The binder covers a surface where strands and loops meet on an arrestin-like N-terminal domain-containing protein from Planctomycetia. The strands present a tryptophan, a leucine and an isoleucine, while the surrounding loops mix aromatic, polar and charged side chains.

Target sequence: MQFDPLISIRLDLADREYQSGDILECEYQIDAVESEEMHAVEAAVLWYTSGKGDEDQGIHYYQRETRKSRHLDQPDLRVLTHFTTTLPNSPFSYEGTNLKIQWCVRVRILIQRDGPNLREYIHDQGFQLHRLPLLQS

Starting binder sequence: DDDDDDDFEKKVAFKFMEEEVEINPDAKPVFRIFKKVVKSDEDDGGDLSDAAYEVLEHFLFYVKEQ

Here is the predicted structure of the unmutated complex.
């Protein structure tokens, strides 16, 4: 029996507290899976709601790498990967009693191990996006 | 239903939020969230819930008062 893949996500700020306009830097990598099993890897910076009402979601940043061929010289999708994105002015994080707005970096992989079916694995690393403090000017 | 007076608060909030999104597009995602909460309130009985008021209050952070 094989182990589930391990998806590791690290953000540049240790407390994961960001303000509008900050540059978020992220590194991620995949372990416990063979290179030839990797079909695709996606990384996104996104927000979503939970609580009252239908879930809403917005994707601020997105990247994707896919397996191009079965040749041995294709890139290893598991390697440590780095990206940056400038965080937006909306929506900022909200931790209400009846509704939450939450931000995360989501890494999603598609792997093929047993037969033709693709299996999906997802890991979210949460962070807070705050309004930039009002400056007197 | 046909309770127009109870719908007045919703109409005022929607008009206010529509006008503010034209001024500040950054408020648009919060307005969209508000609509989803209000739809759920309508399914439950029609009155604005505490969640709807929470979202409206959050929306006000995008309104400039200078």
């Amino acid at each position: 029996m094989q182990f589930d893949p391990l998806i590791s996500i690290r953000l540049d700020l240790a407390d994961r507290e960001y303000q509008s306009g900050d540059i978020l830097e992220c590194e991620y990598q995949i372990d416990a899976v063979e290179s030839e099993e990797m079909h695709a890897v996606e990384a996104a910076v996104l927000w979503y709601t939970s609580g009252k009402g239908d879930e809403d979601q917005g994707i601020h940043y997105y990247q994707r790498e896919t397996r191009k061929s079965r040749h041995l010289d294709q890139p290893d999708l598991r390697v440590l990967t780095h990206f940056t994105t400038t965080l937006p002015n909306s929506p900022f994080s909200y931790e209400g009693t009846n509704l939450k707005i939450q931000w995360c970096v989501r890494v999603r992989i598609l792997i093929q191990r047993d037969g033709p079916n693709l299996r999906e694995y997802i890991h979210d690393q949460g962070f807070q996006l705050h309004r930039l403090p009002l400056l007197q000017s | 239903d046909d309770d127009d007076d109870d719908d007045f608060e919703k109409k005022v909030a929607f008009k206010f939020m529509e006008e503010e999104v034209e001024i500040n597009p950054d408020a648009k995602p919060v307005f969209r969230i508000f609509k989803k909460v209000v739809k759920s309130d309508e399914d439950d009985g029609g009155d604005l819930s505490d969640a709807a008021y929470e979202v409206l209050e959050h929306f006000l952070f995008y309104v400039k008062e200078q």

The design is a 66-residue minibinder that meets this surface with its second and third helices. Nothing here rests on a binding experiment: all structures and effects are predictions. Each step makes a replacement in the binder and compares the result with the reference, the best design so far, which is initially the starting sequence.

## Step 1: Tyrosine at 58

What does H58→Y do in the binder's third helix? Predicted affinity decreases, so the starting design remains the reference. The histidine lies against target F92 and Y94. Tyrosine keeps the Y94 contact, hydrogen-bonds to the F92 backbone and reaches target I101. Meanwhile, binder I33 loses touch with target L99, and binder Y62 shifts its hydrogen bond from the backbone of F92 to that of N89. The longer side chain may be displacing its neighbors.

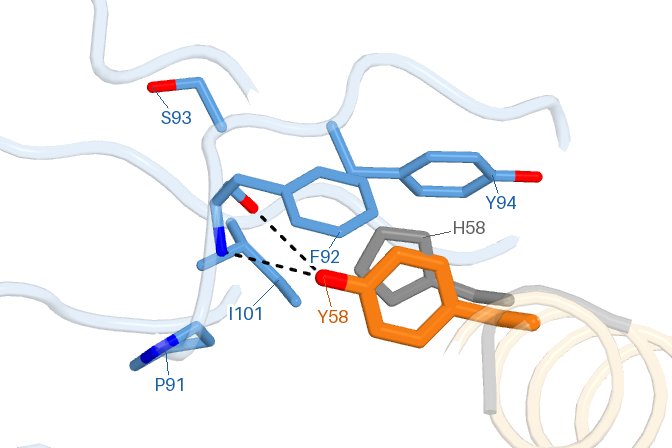
H58→Y near target F92, Y94 and I101, with the old side chain in gray, the new one in orange and target residues in blue. Here and below, any dashes link polar atoms that lie close in one sampled model; the discussion ignores those that don't recur across predictions.

## Step 2: Asparagine at 58

How does H58→N compare? The design ranks about level with the reference and is not kept. Asparagine gives up the contact with target F92 and only grazes Y94, which suggests that the histidine's packing contributes little here.

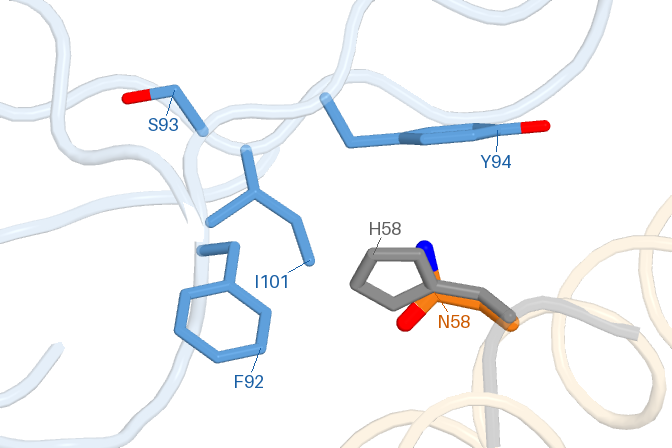
H58→N with target F92, S93, Y94 and I101.

## Step 3: Serine at 50

Does D50→S, also in the third helix, make a difference? Predicted affinity is essentially unchanged, and aspartate stays. Where the aspartate just brushes target N98, serine forms a hydrogen bond to it, while binder H58 loses contact with target F92. A hydrogen bond at the edge of an interface often gains little, because water offers the same interaction.

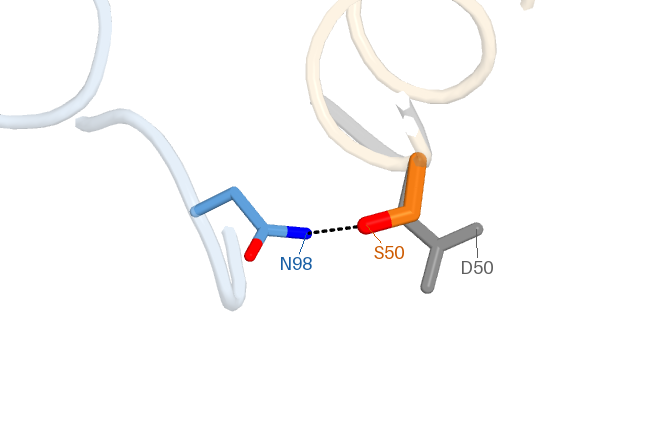
D50→S beside target N98.

## Step 4: Isoleucine at 29

What follows from P29→I in the second helix? Predicted affinity increases, and this design becomes the reference. Both side chains rest on target W47 and P91, but isoleucine may fit this nonpolar patch better. It also supplies the backbone NH that proline lacks, which could steady the helix.

Elsewhere, binder F61 gains contact with target R131, and binder Y62 with P91. Binder R32 stops packing against target D56, and binder H58 against F92.

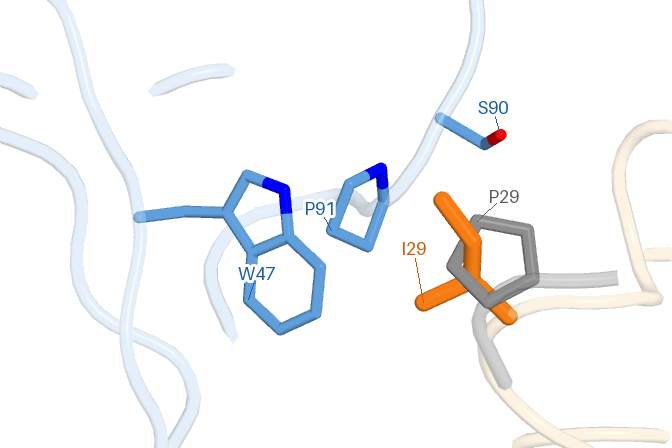
P29→I with target W47, S90 and P91.

## Step 5: Tyrosine at 58, with I29

With I29 in place, how does H58→Y fare? It is predicted to destabilize the complex greatly and is dropped. The reference histidine touches only target Y94, whereas tyrosine adds F92 and I101 and hydrogen-bonds to the F92 backbone. Binder Y62 also gains hydrogen bonds.

However, binder V55 leaves target L99, and binder S40 and D44 both lose target K52, which breaks a salt bridge. Accommodating the ring seems to disturb both helices.

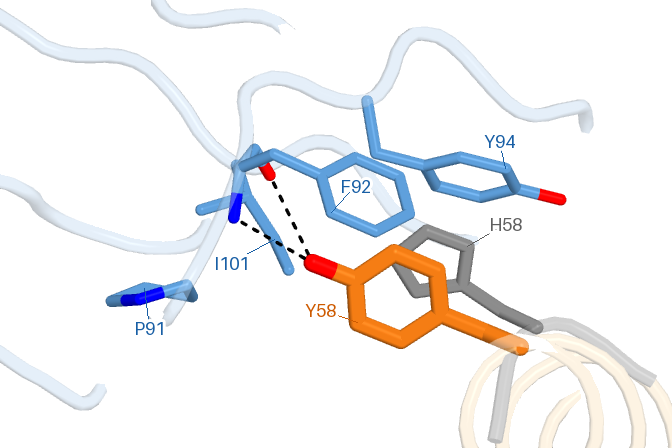
H58→Y with target P91, F92, Y94 and I101.

## Step 6: Serine at 61

What is the effect of F61→S, near the end of the third helix? The ranking hardly moves, and the reference stands. Serine loses the phenylalanine's packing against target F92 and R131, and binder Y62 loses contact with target S90 and P91. The hydrogen bond from the binder's backbone at 61 to R131 survives. The aromatic ring therefore appears dispensable.

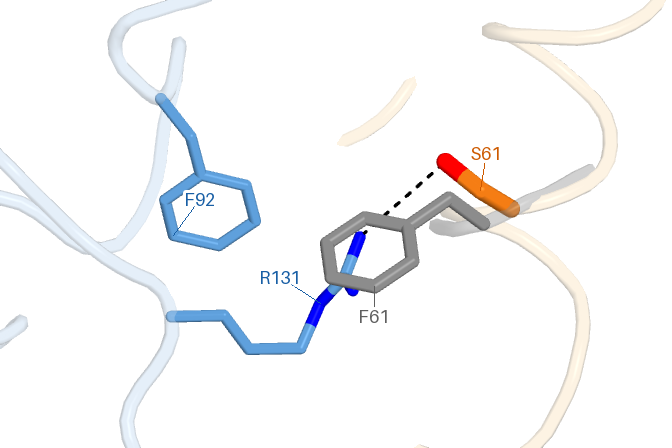
F61→S beside target F92 and R131.

## Step 7: Glycine at 40

How does the second helix respond to S40→G? The design is less likely to bind, by the model, so serine stays. Serine lies against target K52, while glycine makes no lasting contact. Binder V37 and D44 lose K52 as well, and binder I33 loses target D56. Glycine favors helices poorly, so it may loosen the stretch that holds the lysine.

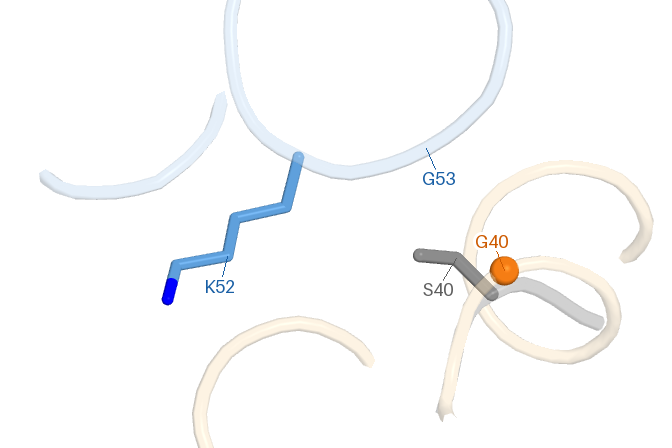
S40→G near target K52 and G53.

## Step 8: Asparagine at 50

Does D50→N change the prediction? It ranks much the same and is not carried forward. The neutral amide sits at the fringe of target N98, just as the acid does, so the charge seems unimportant. Binder H58 gains packing and a hydrogen bond with target F92, and binder Y62 loses target P91, with no evident net effect.

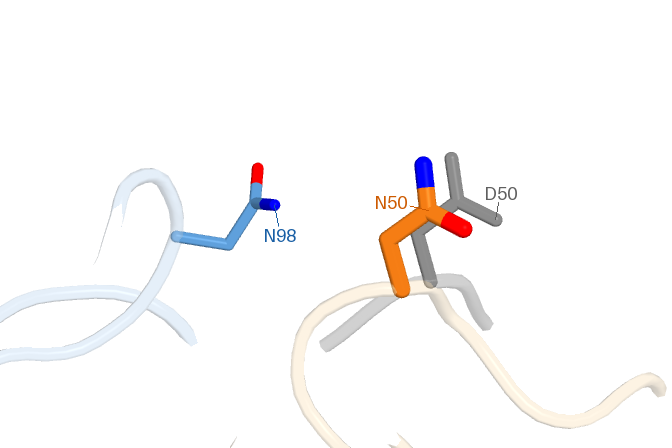
D50→N beside target N98.

## Step 9: Leucine at 61

What comes of F61→L? Predicted affinity is higher, and the design with I29 and L61 becomes the reference. Leucine keeps the packing against target F92 and the backbone hydrogen bond to R131, but no longer packs against that arginine. Binder H58 now touches F92 and hydrogen-bonds to its backbone, while binder Y62 loses target P91.

Those same neighboring shifts brought no benefit in step 8, so they are an unlikely explanation alone. Leucine may offer a better fit to F92 than either phenylalanine or serine, and it also favors a helix.

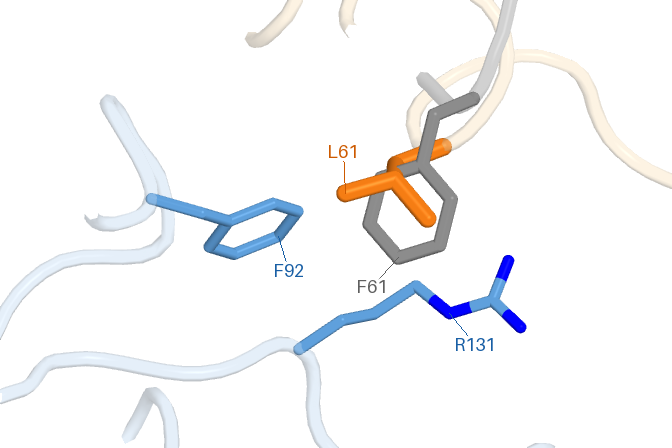
F61→L beside target F92 and R131.

## Step 10: Tyrosine at 58, with L61

What does H58→Y do now that position 61 is leucine? Predicted affinity decreases sharply, and histidine is retained. The histidine already hydrogen-bonds to the target's F92 backbone and packs against F92 and Y94, so tyrosine adds only I101.

Binder I33 loses that very residue, as though the two side chains compete for it. Binder S40 also loses target K52, and binder E54 trades packing against target T97 for a hydrogen bond to Y94.

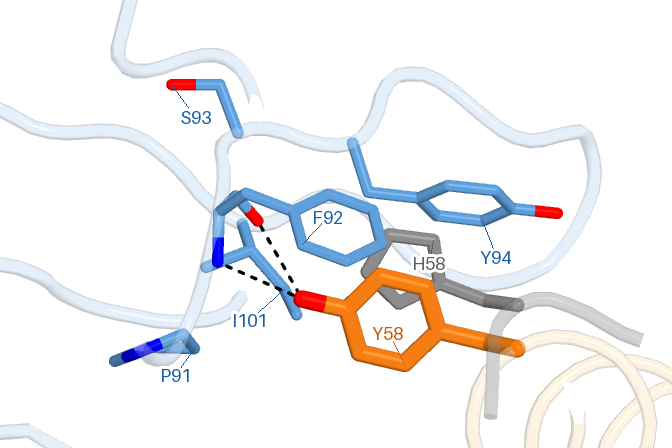
H58→Y with target P91, F92, S93, Y94 and I101.

## Step 11: Lysine at 40

How does S40→K affect the complex? Its predicted stability is about the same, so the reference holds. Lysine keeps the contact with target K52 and extends to G53, and binder S49 also comes to touch K52. The long, flexible side chain can presumably keep its charge away from the target's lysine. Together with step 7, this suggests that having a side chain here matters more than its size.

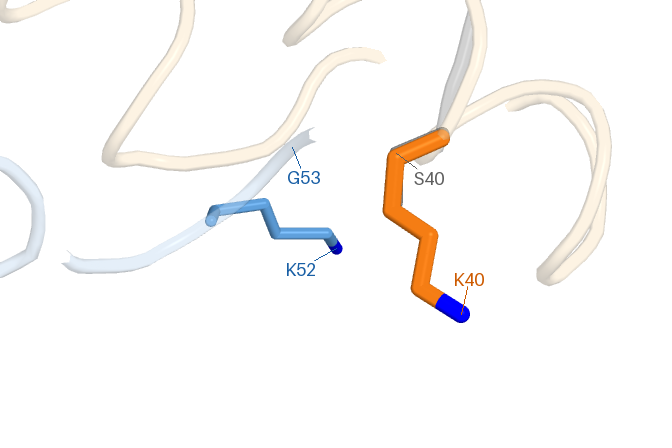
S40→K near target K52 and G53.

## Step 12: Asparagine at 50, with L61

What does D50→N give in the current reference? There is no appreciable change in predicted affinity, and the replacement is set aside. Both residues make only glancing contact with target N98, and the rest of the interface keeps its contacts.

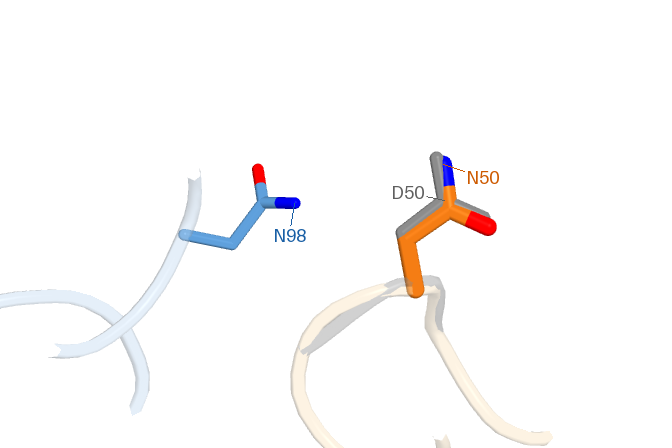
D50→N next to target N98.

## Step 13: Serine at 58

What happens with H58→S? The design ranks on a par with the reference, which keeps its histidine. Serine still touches target Y94 but loses both the packing and the hydrogen bond with F92, and binder I33 loses target L99. Binder E54 and E57 gain hydrogen bonds to Y94, which may compensate. As with asparagine, a small polar residue is tolerated.

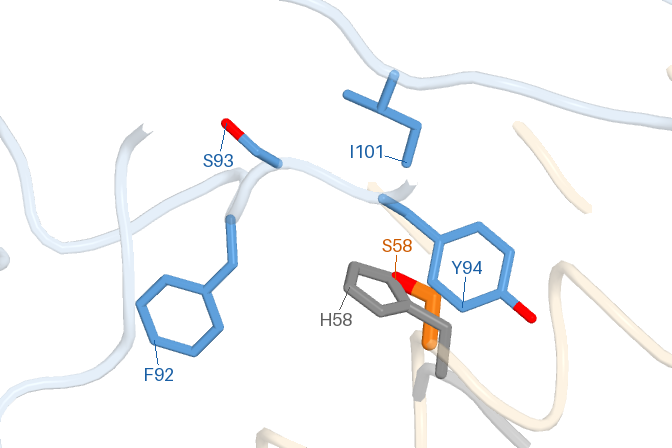
H58→S with target F92, S93, Y94 and I101.

## Step 14: Arginine at 19

Does E19→R, in the first helix, register? Predicted affinity stays about where it was, and glutamate remains. Neither side chain makes lasting contact with the target, which probably explains why even a reversal of charge has so little effect.

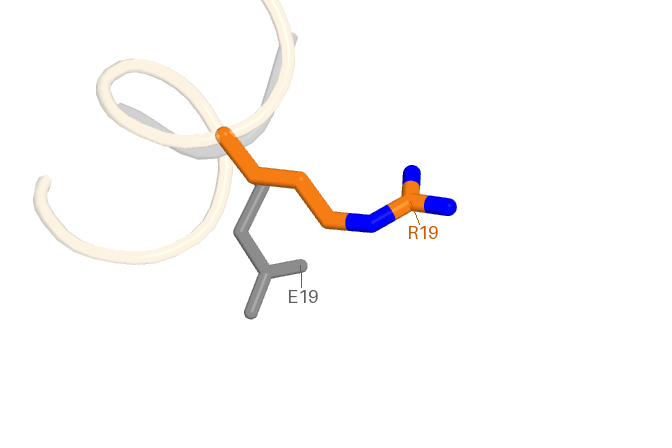
E19→R, with no target residue close enough to be drawn.

## Step 15: Asparagine at 33

What does I33→N do in the second helix? The design ranks far lower and is discarded. Isoleucine nestles among target W47, T49, D56, L99 and I101, whereas asparagine only skims T49 and D56. Binder S40 and D44 also lose target K52. A polar amide is a poor match for this largely hydrophobic strand surface, and the result suggests that I33 anchors the helix.

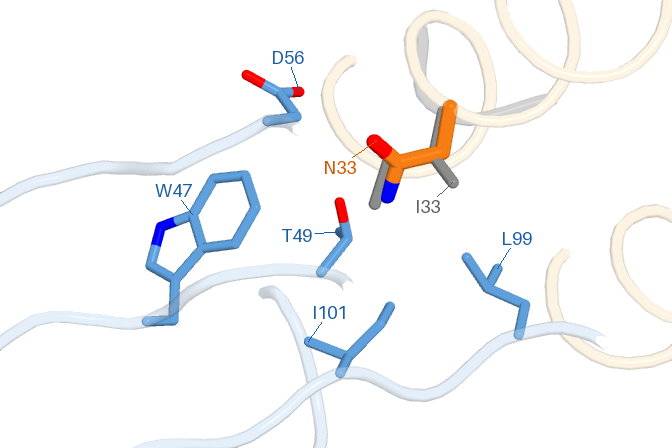
I33→N with target W47, T49, D56, L99 and I101.

## Step 16: Phenylalanine at 58

How does H58→F turn out? Predicted affinity is much lower, and the reference is unchanged. Phenylalanine keeps the packing against target F92 and Y94 and reaches I101, but cannot make the histidine's hydrogen bond. Binder E54 gains a hydrogen bond to Y94, while binder L61 loses target F92 and R131, and binder S40 loses K52.

Serine lacks the hydrogen bond to F92 without penalty, and tyrosine makes it yet ranks lower. The likelier problem is the bulk of a six-membered ring pushing toward I101.

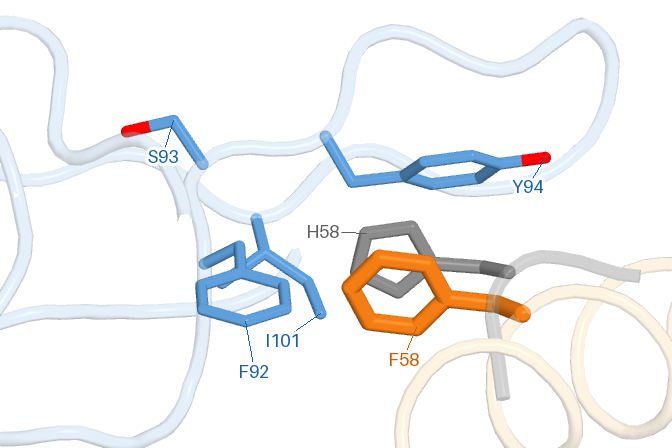
H58→F with target F92, S93, Y94 and I101.

## The resulting design

The best design overall comes from step 9 and carries P29→I/F61→L. It ranks far higher than the start, and its interface is predicted with confidence.

Final binder sequence: DDDDDDDFEKKVAFKFMEEEVEINPDAKIVFRIFKKVVKSDEDDGGDLSDAAYEVLEHFLLYVKEQ

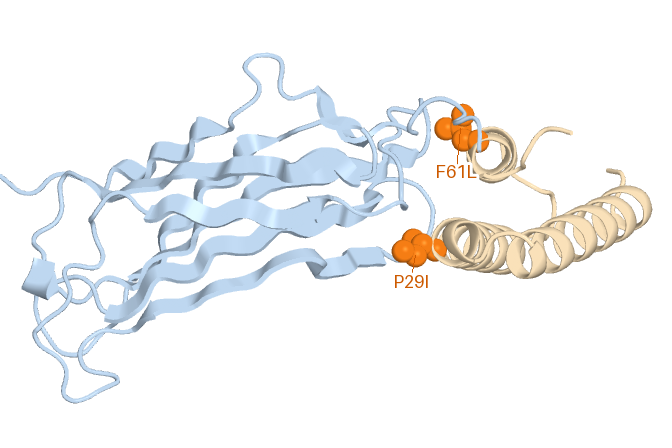
The whole final complex, with the target in pale blue, the binder in pale orange and the side chains that differ from the start as orange spheres.

## What this target wants

The predictions favor aliphatic side chains on the target's nonpolar patches: binder I33 among W47, L99 and I101, binder I29 on W47 and P91, and binder L61 against F92. At binder position 58 they favor histidine or a small polar residue. Position 40 accepts serine or lysine, while positions 19 and 50 are indifferent to the replacements tried.

Other binder residues hold the surrounding surface in the model, though none was varied. R32 and K36 form salt bridges with target D56, and D41 and D44 do so with target K52. Binder E54 hydrogen-bonds to the target loop at T97 and N98, and binder V55 and Y62 rest on target L99 and F92, respectively.

The predictions argue against asparagine at 33, glycine at 40, and tyrosine or phenylalanine at 58. Most designs that rank lower also lose part of their hold on target K52, so a replacement is best judged by what the whole interface keeps as well as by the contacts it adds.